# Fitting a minibinder to the helices and tail of a Streptomyces regulatory protein

A site that mixes nonpolar side chains with exposed backbone poses a double problem: a binder must cover the hydrophobic surface without stranding polar groups that would otherwise bond to water. The target here, a regulatory protein from Streptomyces, presents such a site across its helices and C-terminal tail.

Target sequence: MTARERRALLDRRPAVTSWRRLLEAARREYSVSTESFEAQFESVFRESLHRLIGFLITAGARRVDAEDAVQMAFVELAHAWDSVTHPVAWVRRVSFRMWTKITARNHLYDLHDDLPESPQSNSSNDLVEKSQVVLFLRRLPPLQQTVMAFAYDGCSPLETAEATGMSTVNVRQNLHRARANLARILTAEGIC

Starting minibinder, 64 residues: SIKETMRKLLDKLFLYLLISDPDEAFKNFYKQFKKVYESSSEEDRKDLDEFEKFVKEMEKKMKQ

Co-folded model of the target and the binder:
Amino acid sequence: MTARERRALLDRRPAVTSWRRLLEAARREYSVSTESFEAQFESVFRESLHRLIGFLITAGARRVDAEDAVQMAFVELAHAWDSVTHPVAWVRRVSFRMWTKITARNHLYDLHDDLPESPQSNSSNDLVEKSQVVLFLRRLPPLQQTVMAFAYDGCSPLETAEATGMSTVNVRQNLHRARANLARILTAEGIC
Amino acid sequence: SIKETMRKLLDKLFLYLLISDPDEAFKNFYKQFKKVYESSSEEDRKDLDEFEKFVKEMEKKMKQ
Repeated sequence: MTARERRALLDRRPAVTSWRRLLEAARREYSVSTESFEAQFESVFRESLHRLIGFLITAGARRVDAEDAVQMAFVELAHAWDSVTHPVAWVRRVSFRMWTKITARNHLYDLHDDLPESPQSNSSNDLVEKSQVVLFLRRLPPLQQTVMAFAYDGCSPLETAEATGMSTVNVRQNLHRARANLARILTAEGIC
Repeated sequence: SIKETMRKLLDKLFLYLLISDPDEAFKNFYKQFKKVYESSSEEDRKDLDEFEKFVKEMEKKMKQ
């Protein structure tokens, strides 16, 4: 069964609300010993879920978009499992790319969309205080926020370049600028 | 709450680590920690002592 056929099958299913359904779908297609796969996949999910959502929020994502992007990345991991050697690094990269696609789509809808209700309620529900790190990083220009979010998550400039499509030189330049700008902001706030 | 205070201190440490080397970052953290410690109740200082121990362990691991 090709990857295109596999994706078409998953697209026909009801909206997936849980891990087990995603895993069961992938398992049914491959008909192999699935106990080790299920345990390893669940381990990666449990290890990475909240960290990846937090990572994307640090990079500038709304919580809902971060959750959607991470979920889509894990669906893709389930499809690609046999070919992925470093699943945690892989899902970080894929979740970032999924989020950039969601953000581009939402920008187009924001130009044309006046939601009549609920979104203000969701904005109220998003009043849960965010960390000071996230709040200060959001004050940086977008590329500076992006490279700093990767650095905060422990990524090297090379890993950041691979995920973002930037050159490593450009990543390092934006890191330098981001650190200088953040230091300036923290000094003005009396934190430094 | 003392837990929220400790969370804010930890956030400051990570901000310092983002903009400076570890030695400078921890120096700035301990300066802020000392101010909080001196203004805290004796009961809250018990929690802060454990928090400081945790931060010192983290500092030790980062310098290895």

The binder initially engages through its first helix. Its Leu15, Leu18 and Ile19 meet a largely nonpolar surface around target Leu182, with binder Phe14 against target Tyr152. On the flanks, binder Asp11 reaches target Gln132, while binder Lys12 and Tyr16 contact the tail.

All structures here are modelled, so every effect on binding is a prediction rather than a measurement. Each round mutates the baseline, meaning the best design so far, and is judged against it.

## The nonpolar centre and its flanks

Round 1 introduces Leu18Trp, and the complex is predicted to weaken greatly. The binder's leucine lies against target Met148, Tyr152 and Leu182, and its backbone hydrogen-bonds to target Arg179. The tryptophan variant has no reliable placement on the target, plausibly because the indole is too large for this space.

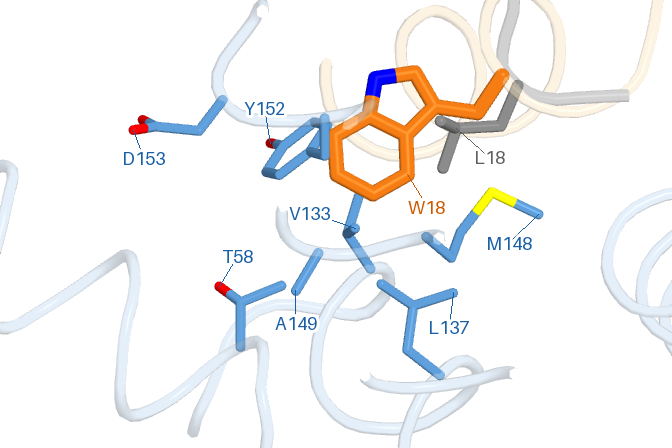
Leu18Trp is overlaid on the baseline pose near target Met148 and Tyr152, with the old side chain gray, the new one orange and target residues blue. In every panel, a dashed line is a polar contact in that particular model; the discussion ignores those that don't recur across predictions.

Against the baseline, Tyr16Ile + Ile19Tyr in round 2 is expected to lose heavily on binding. Binder Tyr16 had hydrogen-bonded to the backbone of target Ile191, and binder Ile19 had rested on target Leu182, Ala183 and Leu186. No convincing bound arrangement remains. Crowding by the new tyrosine is possible, but either mutation could be responsible.

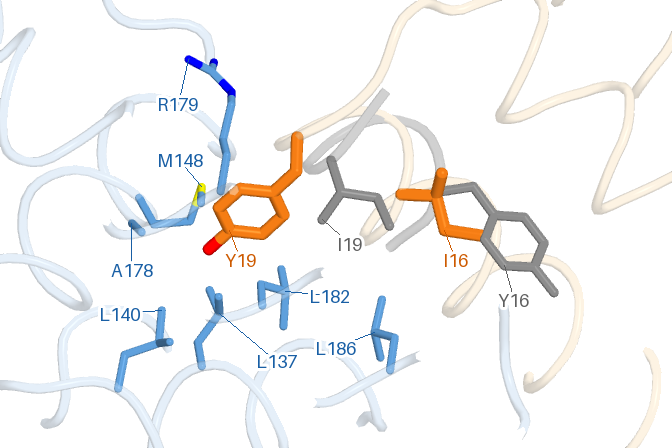
Tyr16Ile + Ile19Tyr is superimposed on the baseline pose, with target Arg179, Leu182 and Leu186.

In round 3, the binding prediction for Asp11Asn is a large loss. The binder's aspartate hydrogen-bonds to the backbone of target Gln132, whereas the asparagine variant cannot be placed with confidence. Since the two side chains are nearly equal in size, the charged carboxylate, a stronger hydrogen-bond acceptor, probably matters.

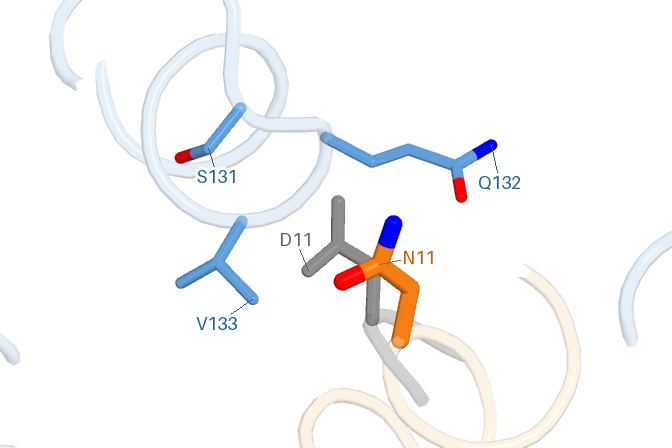
Asp11Asn is shown beside target Ser131, Gln132 and Val133.

Owing to Tyr16Phe + Ile19Met in round 4, the modelled complex weakens. Phenylalanine still touches target Ile191 and Cys192 but lacks the hydroxyl, and binder Gln32 takes over the hydrogen bond to the Ile191 backbone. Methionine keeps the isoleucine's partners and adds Cys192, while binder Leu18 loses target Leu182. The central packing may be disturbed, though neither mutation is isolated.

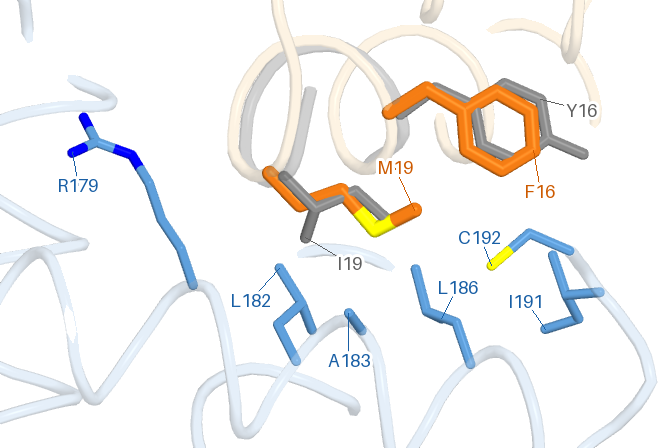
Tyr16Phe + Ile19Met appears with target Leu182, Leu186, Ile191 and Cys192.

## The polar rim

Round 5 sets Asp11Glu + Gln32Lys against the baseline, and the pair is predicted to lose on binding. Glutamate preserves the bond to the target's Gln132 backbone and adds contact with Ser131. Position 32, on the binder's second helix, goes from no persistent contact to grazing target Gly190 and Ile191. Binder Leu15 meanwhile loses target Leu182, which may outweigh these peripheral additions.

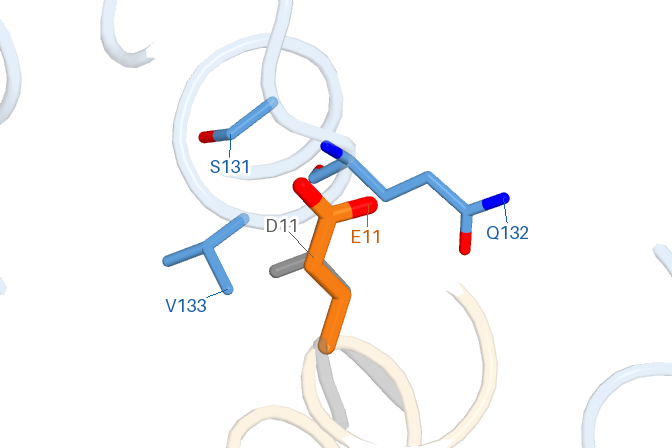
Asp11Glu is drawn with target Ser131, Gln132 and Val133.

For Glu4Arg in round 6, the computed effect on binding is a loss. Neither side chain, near the start of the binder's first helix, holds a lasting contact with the target. The charge reversal could act at a distance or on the helix itself, but the contacts offer no explanation.

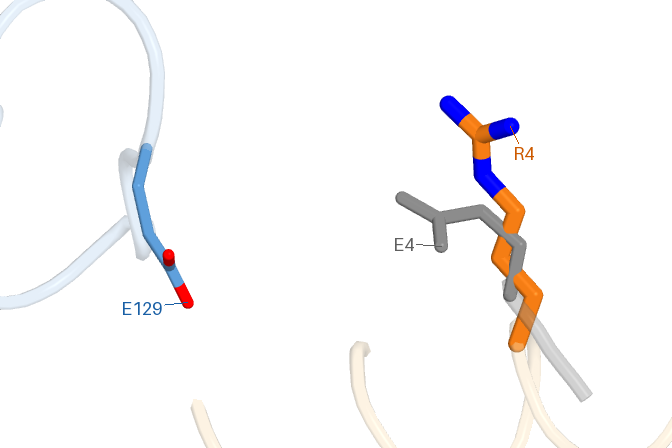
Glu4Arg is shown with target Glu129.

With Lys8Gln + Lys12Thr in round 7, the complex is expected to weaken. Binder position 8 has no steady partner before or after. Lys12 had lain against target Ile191, whereas threonine only brushes that residue and target Gln132, and binder Tyr16 also loses its packing on Ile191. Poorer coverage of the tail is one possible cause.

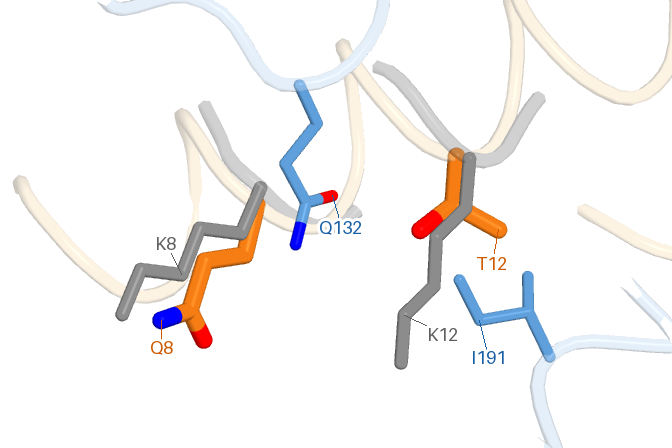
Lys8Gln + Lys12Thr appears alongside target Gln132 and Ile191.

## The C-terminal tail and the adjoining pocket

Compared with the baseline, Tyr16Leu in round 8 is predicted to win on binding by a wide margin. Leucine gives up the hydrogen bond to target Ile191 but still rests on Ile191 and Cys192. Elsewhere, binder Lys8 now touches target Gln132 and bonds to it through its own backbone, and binder Asp11 reaches target Val133. A compact aliphatic side chain may let the whole helix settle better. This variant becomes the baseline.

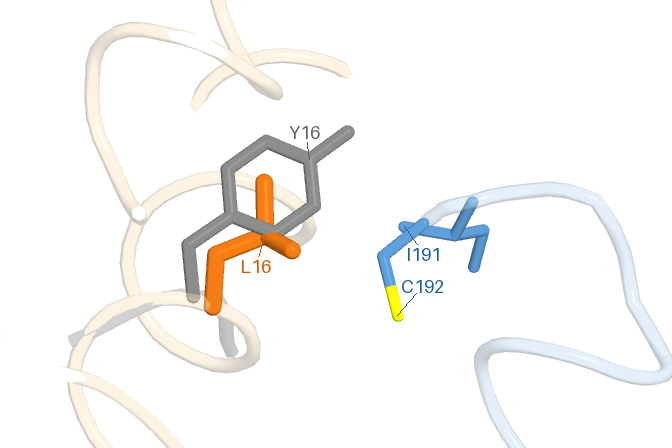
Tyr16Leu is shown against target Ile191 and Cys192.

The binding prediction for Gln32Ser in round 9 is a large loss. In the new baseline, binder Gln32 hydrogen-bonds to the backbone of target Gly190, and serine appears too short to reach the tail at all. The contacts just gained by binder Lys8 and Asp11 also disappear, although Asp11 picks up target Ser131.

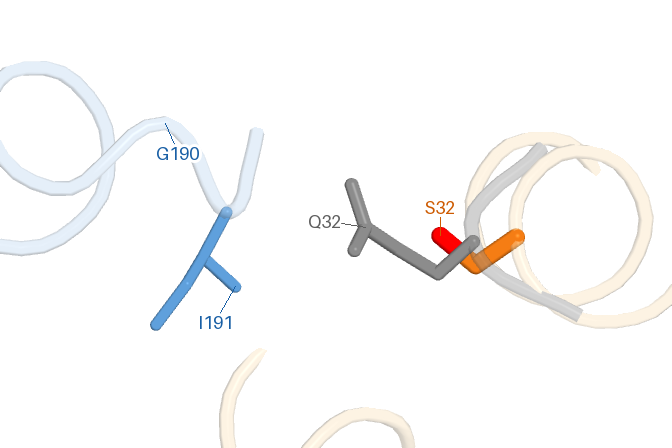
Gln32Ser is drawn beside target Gly190 and Ile191.

Owing to Asp11Val + Leu18Gln in round 10, the modelled complex weakens sharply, and no dependable pose emerges. Valine cannot make the aspartate's bond to the target Gln132 backbone, and glutamine would bring a polar amide among target Met148, Tyr152 and Leu182. Either could account for the result.

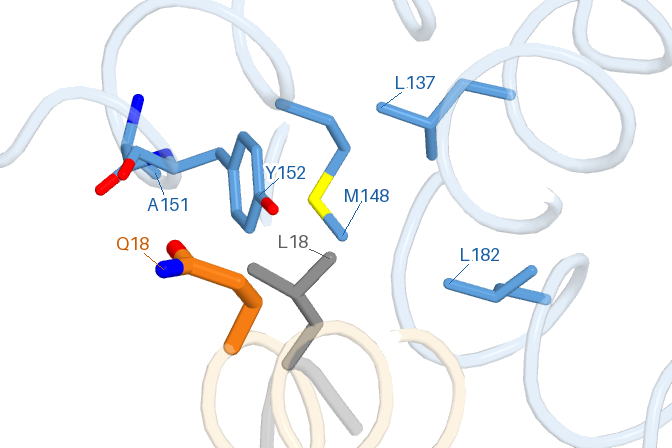
Leu18Gln is overlaid on the baseline pose among target Met148, Tyr152 and Leu182.

Against the baseline, Lys8Ala + Leu18Glu in round 11 is expected to lose badly on binding. Binder Lys8 had contacted target Gln132, and Leu18 had filled the pocket by target Met148, but the variant's placement is uncertain. Burying a charge is a likely cost, consistent with the other replacements of Leu18, though Lys8Ala may contribute.

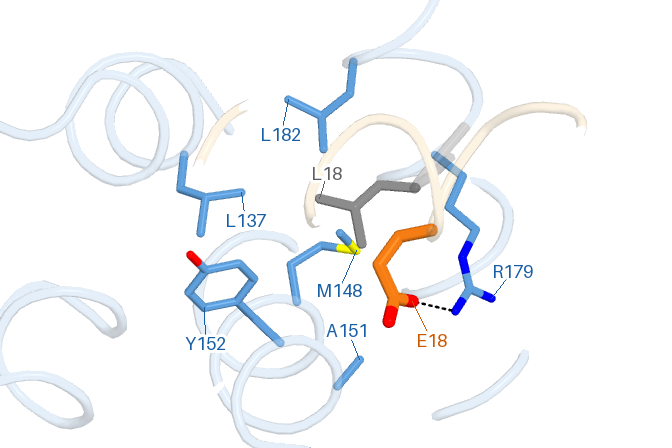
Leu18Glu appears with target Met148, Tyr152, Arg179 and Leu182.

For Gln32Met in round 12, the prediction is essentially no change in binding. Methionine trades the hydrogen bond to target Gly190 for packing on target Ile191, and the bond from the binder's Lys8 backbone to target Gln132 lapses. Set beside serine, this suggests that nonpolar contact with the tail can replace polar contact. The baseline keeps Gln32.

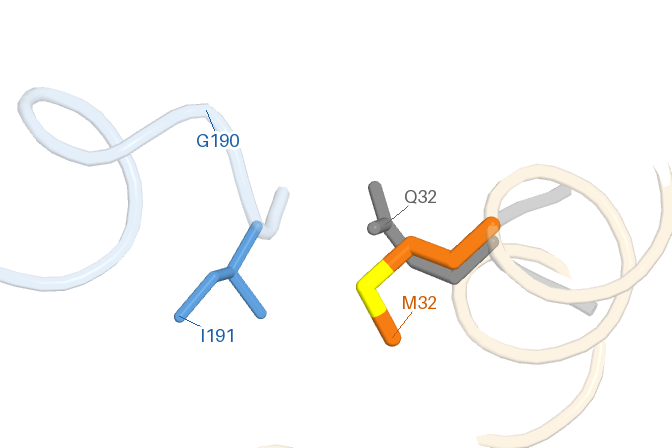
Gln32Met is shown near target Gly190 and Ile191.

## The face and edges of the first helix

With Lys12Ile + Lys53Glu in round 13, the complex is predicted to strengthen. Isoleucine only skims target Ile191, where lysine had packed, and position 53 on the binder's third helix has no steady target contact in either form. Binder Asp11 gains target Ser131, while binder Lys8 loses its backbone bond to target Gln132. These shifts do not clearly explain the improvement. Both mutations are carried forward.

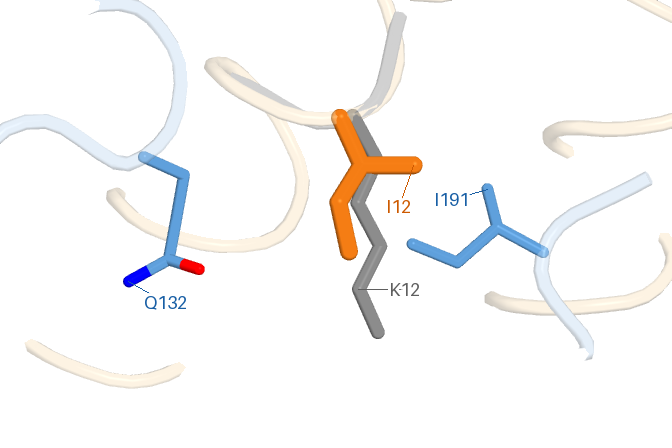
Lys12Ile is drawn with target Gln132 and Ile191.

Relative to that baseline, Leu10Gln + Phe14Ala in round 14 is expected to win on binding. Binder position 10 has no regular target partner either way, and alanine still touches target Tyr152, as phenylalanine did. The aromatic ring thus seems dispensable. Relief of crowding or a more polar binder surface might help, but the effects cannot be separated. Both mutations enter the baseline.

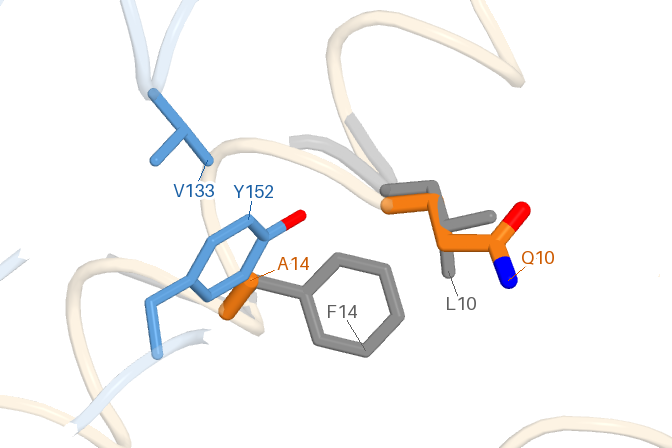
Leu10Gln + Phe14Ala appears with target Val133 and Tyr152.

The computed binding outcome for Asp11Asn + Leu15Val in round 15 is a large loss. Asparagine retains target Val133 but loses Ser131 and Gln132, including the hydrogen bond. The shorter valine keeps target Val133, Phe136 and Leu186 but no longer reaches Gln132 or Leu182. Because Asp11Asn is damaging alone in round 3, the valine's share is unknown.

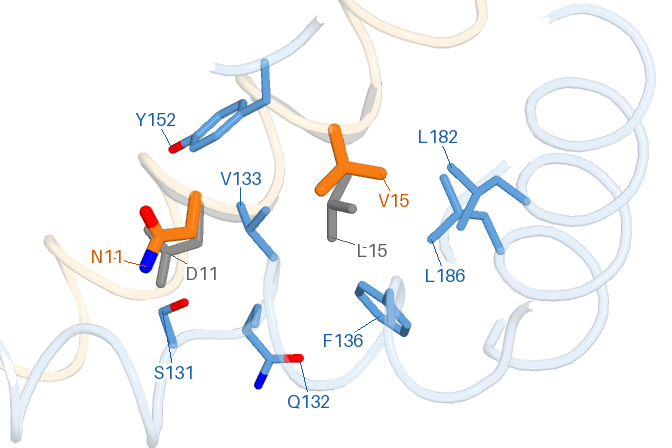
Asp11Asn + Leu15Val is shown among target Gln132, Val133, Phe136, Leu182 and Leu186.

With Lys8Leu + Gln32Tyr in round 16, the modelled complex holds about as well as before. Leucine preserves the contact with target Gln132. Tyrosine drops the bond to target Gly190 but stays against target Ile191, on which binder Ile12 now also rests. Packing may again offset the lost bond. Neither mutation is retained.

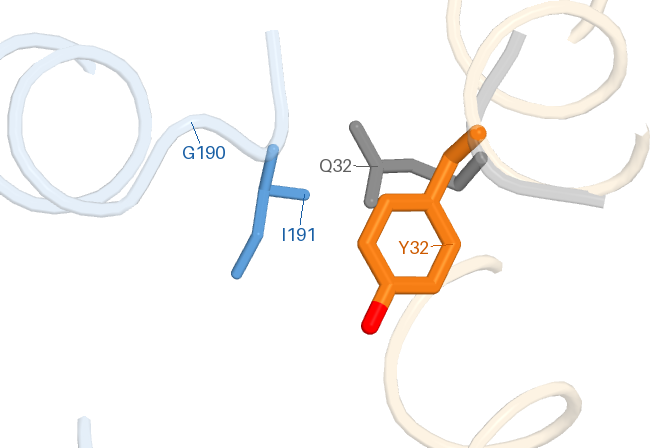
Gln32Tyr is drawn by target Gly190 and Ile191, with the old binder overlaid on the new pose.

Against the baseline, Arg7Val in round 17 is predicted to roughly tie on binding. Binder Arg7 leans on target Leu127, while valine finds no consistent partner, so this outlying contact apparently contributes little. Arginine stays.

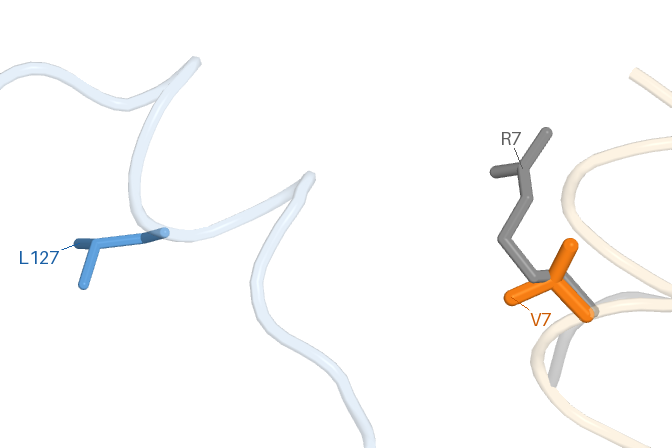
Arg7Val is shown beside target Leu127.

In round 18, the binding prediction for Asp11Glu is little or no change. Glutamate keeps target Ser131 and Gln132, including the bond to the Gln132 backbone, but loses Val133, and binder Arg7 leaves target Leu127. Either carboxylate seems to serve. This casts suspicion on Gln32Lys in round 5, although the baseline differs. Aspartate is kept.

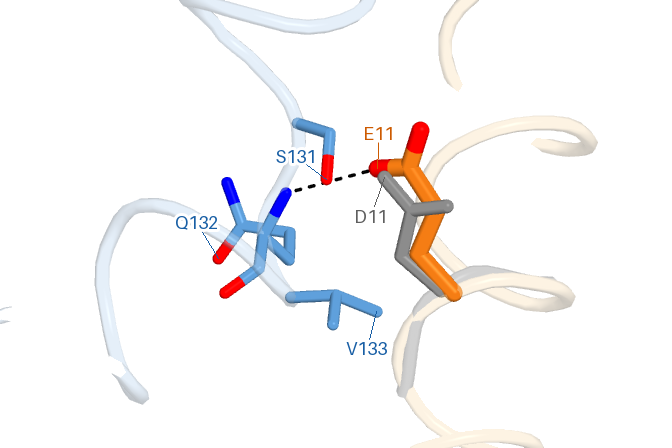
Asp11Glu appears next to target Ser131, Gln132 and Val133.

## The assembled interface

The best design is that of round 14, which carries Leu10Gln + Lys12Ile + Phe14Ala + Tyr16Leu + Lys53Glu. It is predicted to bind far better than the starting design, with a confidently modelled interface.

Final sequence: SIKETMRKLQDILALLLLISDPDEAFKNFYKQFKKVYESSSEEDRKDLDEFEEFVKEMEKKMKQ

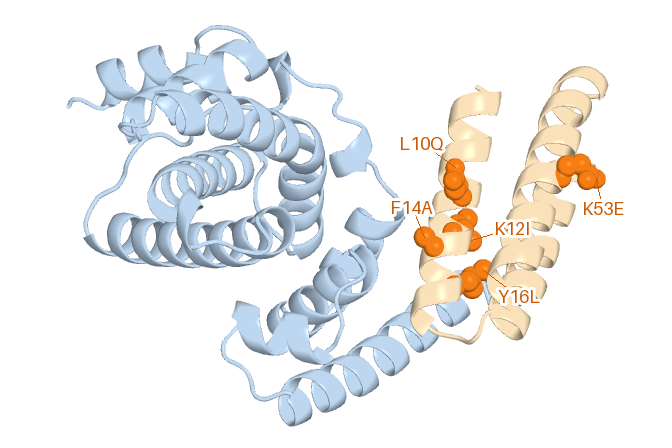
The whole final complex shows the target in pale blue and the binder in pale orange, with side chains that differ from the start as orange spheres.

The predictions favor an aliphatic face on the binder's first helix. Binder Leu15 covers target Val133, Phe136, Leu182 and Leu186; binder Leu18 meets target Met148 and Tyr152 while its backbone bonds to Arg179; and binder Ile19 lies on target Leu182, Ala183 and Leu186. Beside this face, they favor a carboxylate at binder position 11, either aspartate or glutamate, directed at the target's Gln132 backbone.

At the target's tail, the models prefer leucine to tyrosine at binder position 16, the clearest gain from a single mutation. Binder position 32 appears to need an uncharged side chain long enough to reach target Gly190 or Ile191, such as glutamine or methionine, and binder Asn28 adds a contact with target Cys192. Binder positions 7 and 8 look more permissive, and alanine suffices at 14 alongside Gln10.

The predictions argue against tryptophan at binder position 18, asparagine at 11, serine at 32 and arginine at 4. Polar residues at 18, larger ones at 19, valine at 15 and lysine at 32 also look unfavorable, though that evidence comes only from paired mutations.